# Reshaping a minibinder for a Thiomicrorhabdus protein

The target is a gamma-glutamylcyclotransferase family protein from an unclassified Thiomicrorhabdus.

Target sequence: MNLFTYGSLMFPEVWQRVVRGNYASRKAYVSGMRRFAVKDELYPAVVEGKVEDRVDGVLYGGLNESDLMLLDVFEGDQYVRQTVTVTLEGGETTQAEVYVFKAQFRNLLEDRDWDAGQFGLQYLQEFIQREKDNFDLSRID

Starting binder sequence: DDERRRRRRRLRRRLERMSPRQLLRLLFFRVREFRDRRRTEESLKEVREVMDLIRVLLYGKGFDTDKLRRIMRVMEEQVEEEFEELF

Predicted complex (target, then binder):
Amino acid sequence: MNLFTYGSLMFPEVWQRVVRGNYASRKAYVSGMRRFAVKDELYPAVVEGKVEDRVDGVLYGGLNESDLMLLDVFEGDQYVRQTVTVTLEGGETTQAEVYVFKAQFRNLLEDRDWDAGQFGLQYLQEFIQREKDNFDLSRID
Amino acid sequence: DDERRRRRRRLRRRLERMSPRQLLRLLFFRVREFRDRRRTEESLKEVREVMDLIRVLLYGKGFDTDKLRRIMRVMEEQVEEEFEELF
Repeated sequence: MNLFTYGSLMFPEVWQRVVRGNYASRKAYVSGMRRFAVKDELYPAVVEGKVEDRVDGVLYGGLNESDLMLLDVFEGDQYVRQTVTVTLEGGETTQAEVYVFKAQFRNLLEDRDWDAGQFGLQYLQEFIQREKDNFDLSRID
Repeated sequence: DDERRRRRRRLRRRLERMSPRQLLRLLFFRVREFRDRRRTEESLKEVREVMDLIRVLLYGKGFDTDKLRRIMRVMEEQVEEEFEELF
């Protein structure tokens, strides 16, 4: 199973924390989708867009079912996986899964694109730290 | 034992306020923490208690039952595989 990523999972520092396997990655894009920042979050979401819309990202190939379930847990219930056609460098196409934001949560999207470069340079470590801090059970006692 | 029961009640109250997304991420990180730390019979009981509670809460919040079943199967396998390697 192939997975097209467009947000935090494009970054090895995040990807390695979620999956157990090692998977080849390649640059790719999907047409007909738009990416938005999510209100009050450091991560983005994609939704169906116009035919001329495009989202650049990273394709991971050959994922096993166990790692796909770990990714489903990581992404949560605001997203659903669906099959799309992605285009690789050189024009080759292949099928992949992508996490698409559910229509019922569209009000959580900001009318701005999510900046992957800025995320990598400025927010990656904060994203990882937020995940650790939010789930530190020692503070429940 | 009375203290353990009081801790479980406090845990449940905190988790009940969490969204399904927060609960799923807590599940993920709790299992990962169990895998990365000292694995004892006590820590196994603790992670299973948290997993059971999250399962109940997600079900009660209307989370997709089929997806929940698949997720819990994978997470339980992660816990069982790691524990068996200790013995």

Effects on binding are estimated by computer, so structures and outcomes alike are predictions, not measurements.

Design 1. The change is R10N, in the binder's first helix. The starting binder has no reliable placement on the target, so Arg10 has no known partners. This variant is predicted to bind about as tightly as the starting sequence. It finds no definite position either, so swapping a long, charged side chain for a short, neutral one tells us little. The starting binder remains the parent sequence, the one that receives the next change.

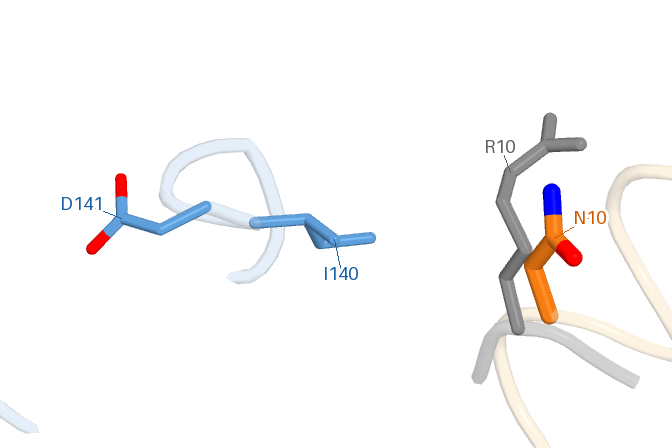
R10N near target Ile140 and Asp141, with the old side chain in gray, the new one in orange and target residues in blue. Dashes in these pictures mark polar contacts in a single prediction; some don't hold up in repeat predictions, and the text doesn't count them.

Design 2. F28L replaces an aromatic ring in the second helix, where Phe28 likewise has no contacts we can trust. With this change, predicted binding gets better. The binder now settles into a defined position, with Leu28 against target Val18, Leu70 and Phe74. Both side chains are hydrophobic, so the difference is probably shape: leucine may fit a patch that cannot accommodate a rigid ring. F28L joins the parent sequence.

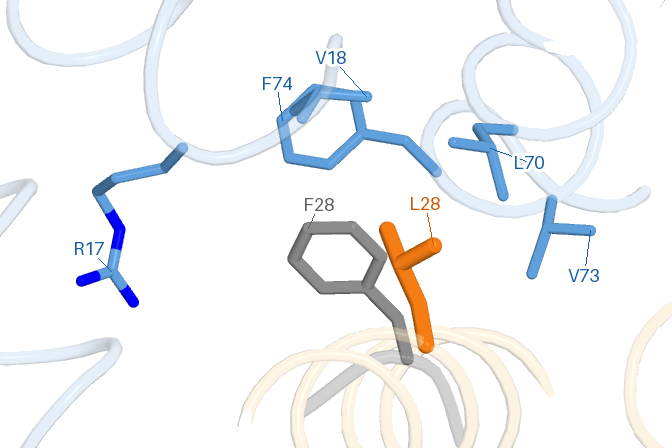
F28L among target Arg17, Val18, Leu70, Val73 and Phe74.

Design 3. R14I and L15V both fall in the first helix. Binder Arg14 hydrogen-bonds to the backbone of target Asp133, Asn134 and Asp136 and rests on Ile140, while binder Leu15 has no lasting contact. The pair seems neutral for predicted binding. Ile14 gives up the hydrogen bonds but still meets target Ile140, and Val15 makes no stable contact. Those bonds may be worth little, or shifts elsewhere may compensate, such as binder Met18 reaching target Phe135. Neither change is kept.

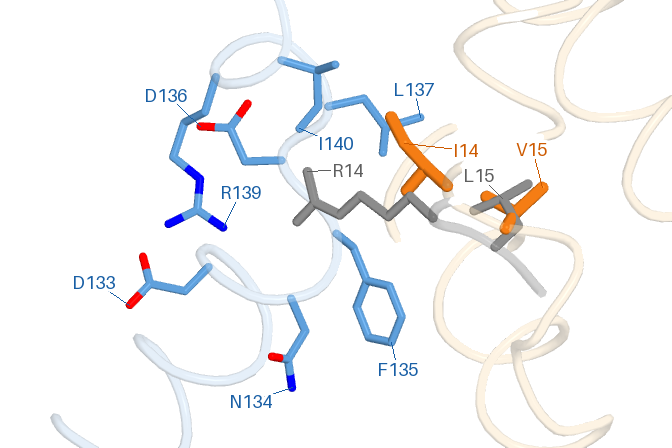
R14I and L15V, with target Asp133, Asn134, Asp136 and Ile140.

Design 4. R14K revisits the arginine that bonds to the target backbone, and R35W replaces a second-helix arginine lying near the like charge of target Arg20. In the model, this amounts to a neutral change. Lys14 retains only the contact with target Ile140, and Trp35 just grazes target Arg20. Removing a repulsion might be expected to help, but binder Arg32 now sits close to Arg20, possibly recreating it. The parent sequence stays as it is.

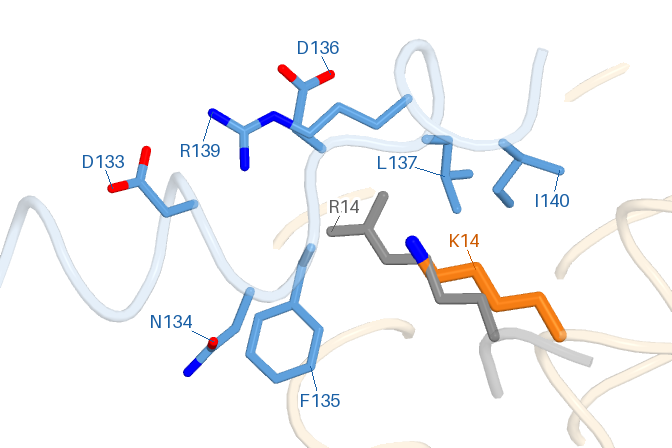
R14K beside the target stretch from Asp133 to Ile140.

Design 5. R14T puts a small polar residue in place of Arg14, with its backbone bonds and Ile140 contact. It comes with D36S, where binder Asp36 only brushes target Arg20. Predicted affinity shows no real departure from the parent sequence. Thr14 still touches target Ile140, and Ser36 has no consistent partner. Isoleucine, lysine and threonine have now all been tolerated at position 14, each alongside another change, suggesting that arginine's hydrogen bonds are dispensable. This pair is dropped too.

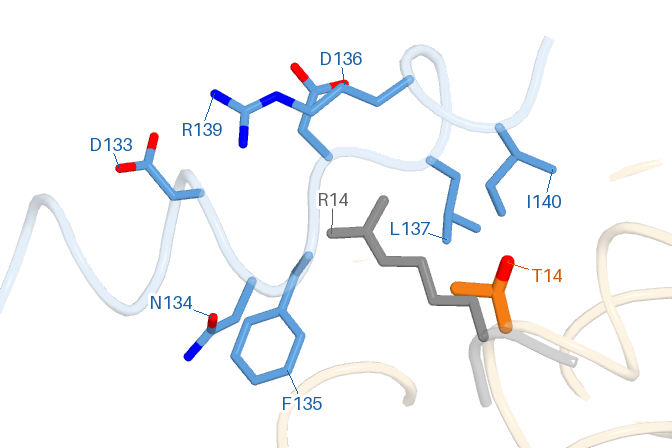
R14T, with target Asp133, Asn134, Asp136 and Ile140.

Design 6. R21V and R30F make the second helix more hydrophobic. Binder Arg21 lies against target Tyr43 and hydrogen-bonds to it and to the Glu75 backbone, while binder Arg30 has glancing contact with target Phe135 and Leu137. The variant is expected to bind about as tightly as the parent sequence. The binder shifts, bringing Val21 to target Asp77 and Phe30 onto target Leu137. New packing may offset the lost polar bonds, though the movement makes this hard to untangle. Neither change carries forward.

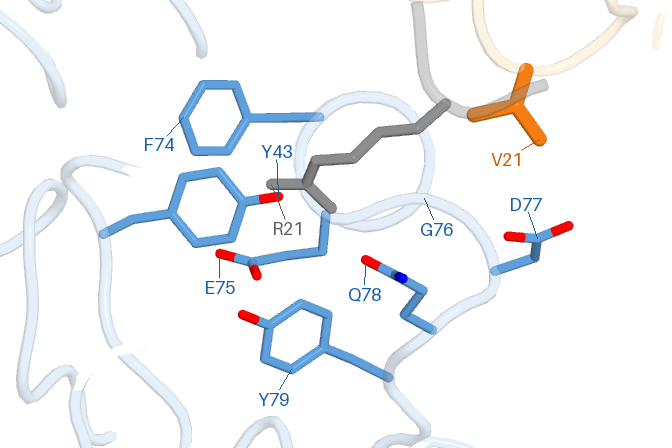
R21V near target Tyr43, Glu75 and Asp77.

Design 7. Next come L15I and R25F. Binder Leu15 has no regular partner, but Arg25 is busy: it lies along target Phe74, Glu131 and Phe135, hydrogen-bonds to the Phe74 backbone and forms a salt bridge with Glu131. Here, predicted binding gets much worse, and the binder can no longer be placed reliably. R25F is the likelier cause, since a phenyl ring can supply neither polar interaction and valine was tolerated at position 15, but the changes are not tested separately. Both are discarded.

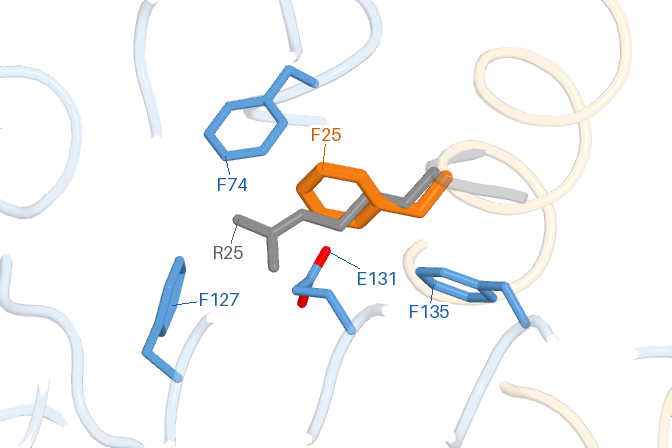
R25F laid onto the earlier design's pose, with target Phe74, Phe127, Glu131 and Phe135.

Design 8. L28F restores the original ring where binder Leu28 meets target Val18, Leu70 and Phe74. V74Y enlarges a fourth-helix residue that touches target Met69. Together they seem to hurt predicted binding, and the model loses its clear placement of the binder. That agrees with the earlier preference for leucine over phenylalanine at position 28, and leaves the effect of Tyr74 unknown. The parent sequence is retained.

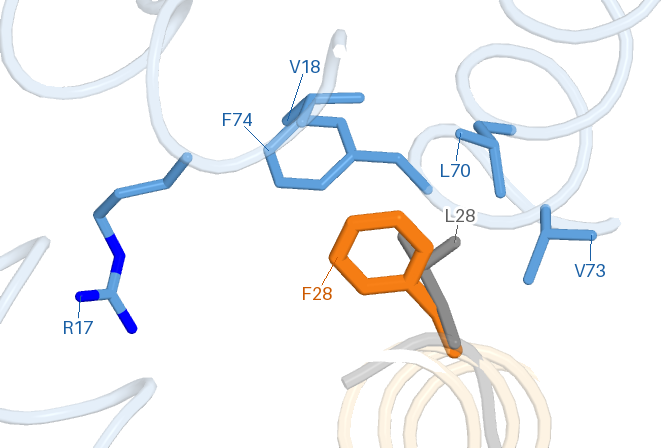
L28F, with target Arg17, Val18, Leu70, Val73 and Phe74.

Design 9. L26R and L28M alter neighboring leucines in the second helix. Binder Leu26 sits on target Phe135 and Leu137, and Leu28 on target Val18, Leu70 and Phe74. The computed result is a setback, again without a dependable binding position. A charge probably suits the greasy surface at position 26 poorly, and methionine may not reproduce leucine's branched shape at 28. Either could be responsible, and both leucines stay.

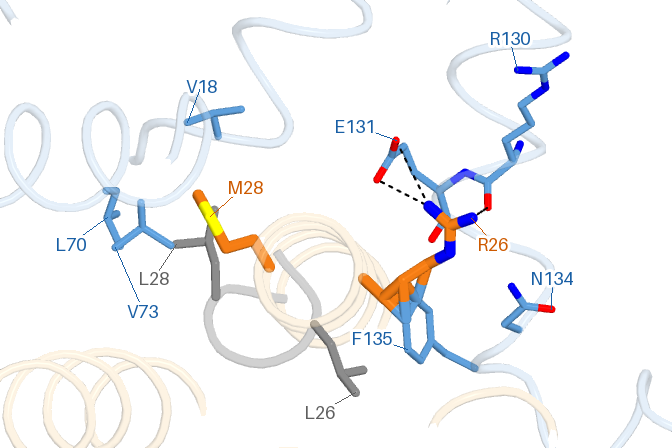
L28M and L26R, with target Val18, Leu70, Val73, Glu131 and Phe135.

Design 10. R32I replaces a second-helix arginine that hydrogen-bonds to the backbone of target Gln16, Arg17 and Val19 and lies against Arg17. Predicted affinity improves over the parent sequence. Ile32 keeps the contact with target Arg17 without the hydrogen bonds, and binder Met75 reaches target Leu70. A plausible reason is that isoleucine can rest on the hydrocarbon part of Arg17 without adding another positive charge beside it. R32I is carried forward.

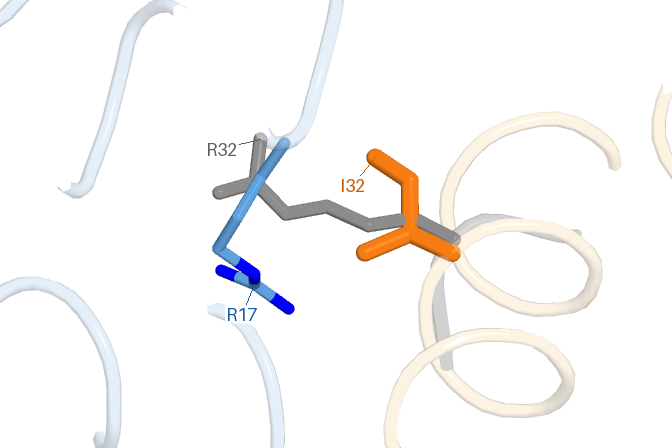
R32I beside target Arg17, with the old binder laid onto the new pose.

Design 11. R35Y and D36Q remove adjacent charges from the second helix. In the current parent sequence, Arg35 hydrogen-bonds to the backbone of target Gln16 and Arg17 and touches the similarly charged Arg20, while Asp36 forms a salt bridge with target Arg17. This variant is predicted to bind less tightly. The binder moves, leaving Tyr35 skimming target Leu137 and Gln36 without a stable partner, and Leu28 loses target Phe74. Changes at both positions were tolerated earlier, so these residues may matter more as anchors now that Arg32 is gone. Both changes are set aside.

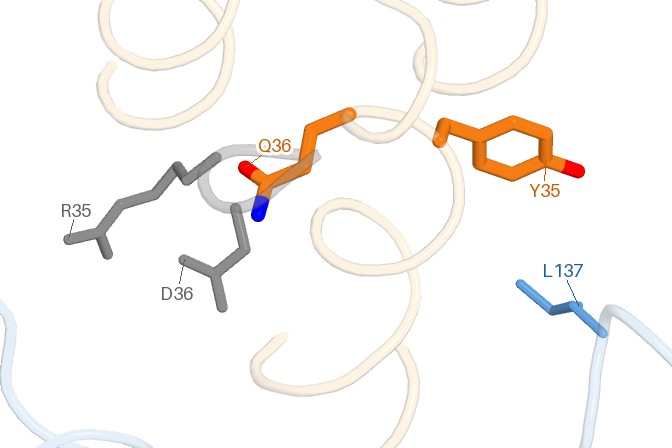
R35Y and D36Q with target Leu137, with the old binder laid onto the new pose.

Design 12. L26K and L28Y return to the two leucines. Binder Leu26 still covers target Phe135 and Leu137, while Leu28 now contacts target Val73 and Phe74. With this pair, modelled binding gets far worse, and no convincing arrangement of the complex emerges. The design combines a charge on a hydrophobic surface with a ring at a position that already disfavors phenylalanine. Both are plausible liabilities, though their shares cannot be separated. Neither is kept.

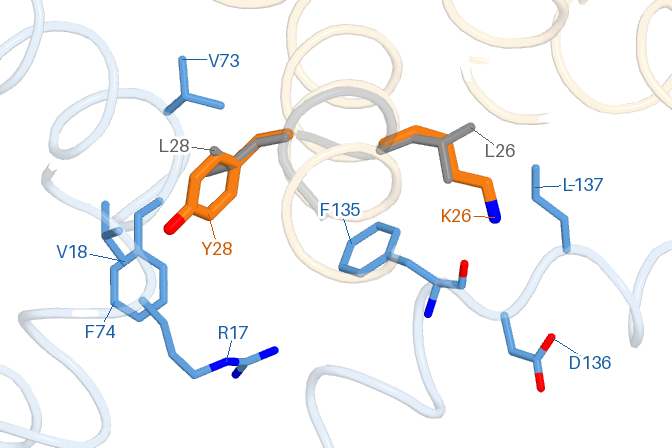
L28Y and L26K laid onto the earlier design's pose, with target Val73, Phe74, Phe135 and Leu137.

Design 13. R25K trades one positive residue for another. Binder Arg25 hydrogen-bonds to the backbone of target Phe74, pairs with Glu131 and leans on Phe135. The swap seems to help predicted binding. Lys25 preserves the backbone bond and lies against both target phenylalanines, although the Glu131 salt bridge is absent from this model. Lysine's slimmer tip may fit better between the rings while still donating a hydrogen bond, which Phe25 could not do. R25K enters the parent sequence.

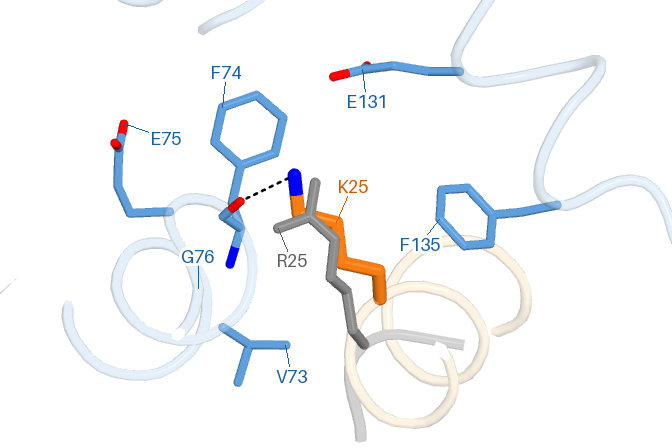
R25K among target Val73, Phe74, Glu131 and Phe135.

Design 14. L24Y enlarges a second-helix residue that makes only light contact with target Val73. The prediction is a setback. Tyr24 gets no better purchase on Val73, and elsewhere binder Gln78 moves from target Leu70 to Arg20, Arg35 loses a backbone bond and Asp36 gains a salt bridge. These mixed shifts do not clearly explain the decline. Leu24 stays.

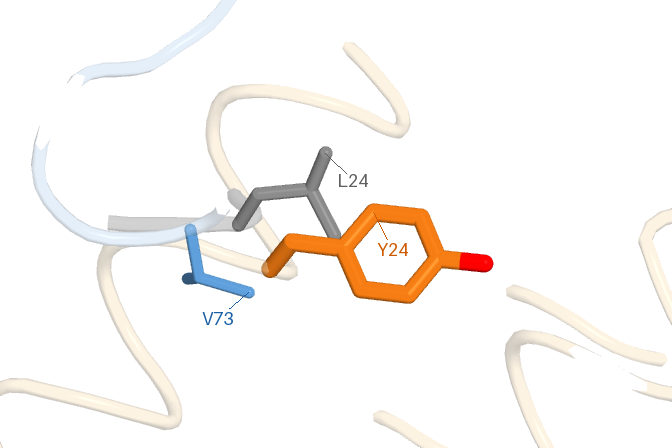
L24Y next to target Val73.

Design 15. I71F and Q78M are both in the fourth helix, where binder Ile71 contacts target Met69 and Val73, and Gln78 contacts target Leu70. Computed affinity rises above that of the parent sequence. Phe71 keeps the same partners, perhaps covering them more fully, while Met78 lies along target Arg20. Binder Asp36 and Glu77 also gain salt bridges to target Arg17 and Arg20, respectively. Better packing and charge pairing could both contribute, and neither change can take the credit alone. Both are kept.

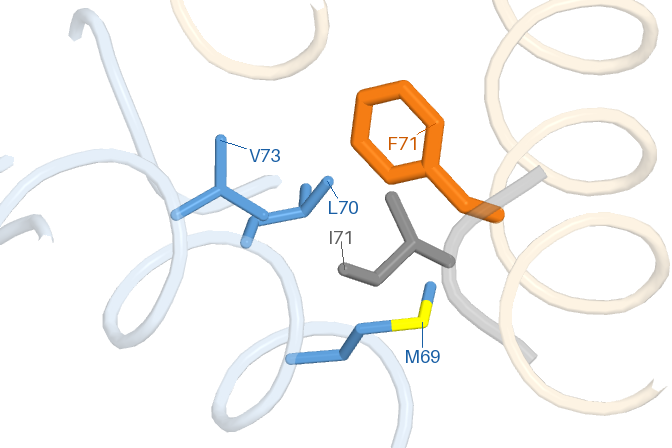
I71F, with target Met69, Leu70 and Val73.

Design 16. Q22F adds a ring to the second helix and F29M removes one. Binder Gln22 scarcely reaches target Phe135, whereas Phe29 rests on target Phe74, Glu131 and Phe135. This variant is predicted to bind more tightly than the parent sequence. Phe22 settles onto target Phe135 and Ile140, Met29 keeps both phenylalanine contacts, and binder Leu26 now reaches Ile140 too. The pair probably builds a broader hydrophobic cluster, with flexible methionine adapting to the target's rings. The two changes go forward together.

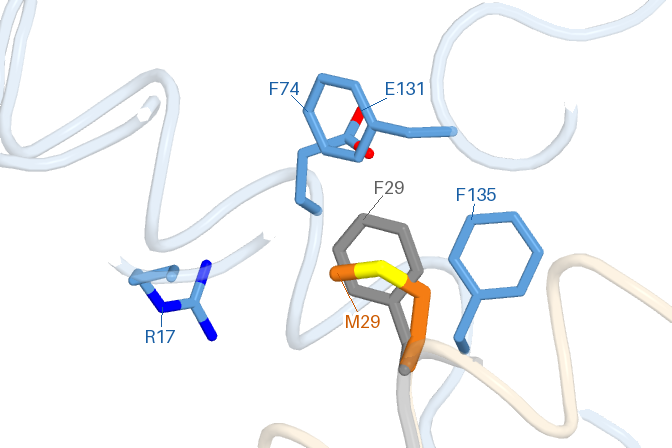
F29M among target Arg17, Phe74, Glu131 and Phe135.

Design 17. R70A trims a fourth-helix arginine that has only marginal contact with target Met69. Predicted binding stays about where it was. Ala70 is similarly peripheral, and although binder Glu46 loses touch with target Leu137, the long side chain at position 70 appears to contribute little. The change is not adopted.

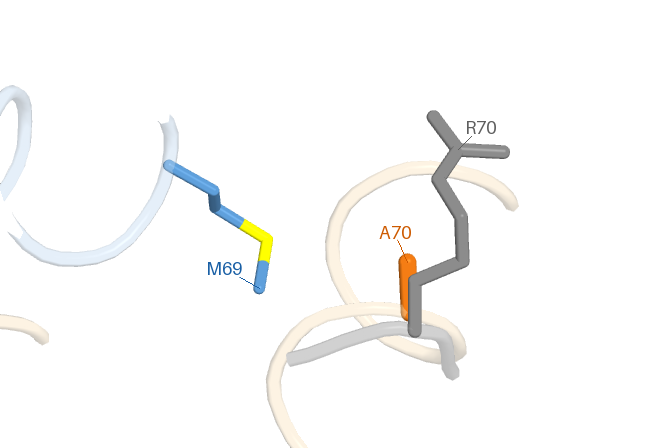
R70A near target Met69.

The best sequence overall is design 16, which carries Q22F, R25K, F28L, F29M, R32I, I71F and Q78M. It is predicted to bind far better than the starting binder, with a well-defined interface.

Final binder sequence: DDERRRRRRRLRRRLERMSPRFLLKLLLMRVIEFRDRRRTEESLKEVREVMDLIRVLLYGKGFDTDKLRRFMRVMEEMVEEEFEELF

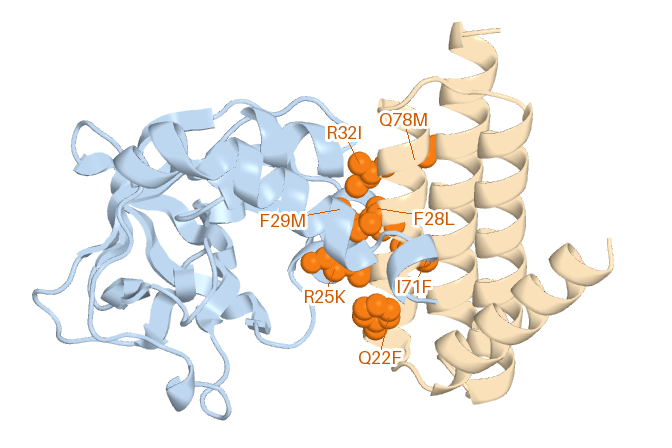
The final complex, with the target in pale blue, the binder in pale orange and side chains that differ from the start as orange spheres.

For this target, the predictions favor a hydrophobic contact surface centered on the binder's second helix. Position 28 prefers leucine against target Leu70, Val73 and Phe74. Binder Phe22, Leu26 and Met29 together cover target Phe74, Phe135, Leu137 and Ile140. Position 25 favors lysine, which lies against the target's phenylalanines, bonds to the Phe74 backbone and, in the final model, pairs with Glu131. The fourth helix adds Phe71 and Val74 over the patch around target Met69.

Around target Arg17 and Arg20, the models favor nonpolar side chains such as binder Ile32 and Met78, with Asp36, Glu77 and Glu81 supplying opposite charges and Arg35 bonding to the target backbone. Binder positions 14 and 70 look forgiving. The clearest things to avoid are phenylalanine at 28 and tyrosine at 24. On the less direct evidence of paired changes, the predictions also argue against a positive charge at 26, a ring at 25, tyrosine or methionine at 28, and replacing Arg35 and Asp36 together.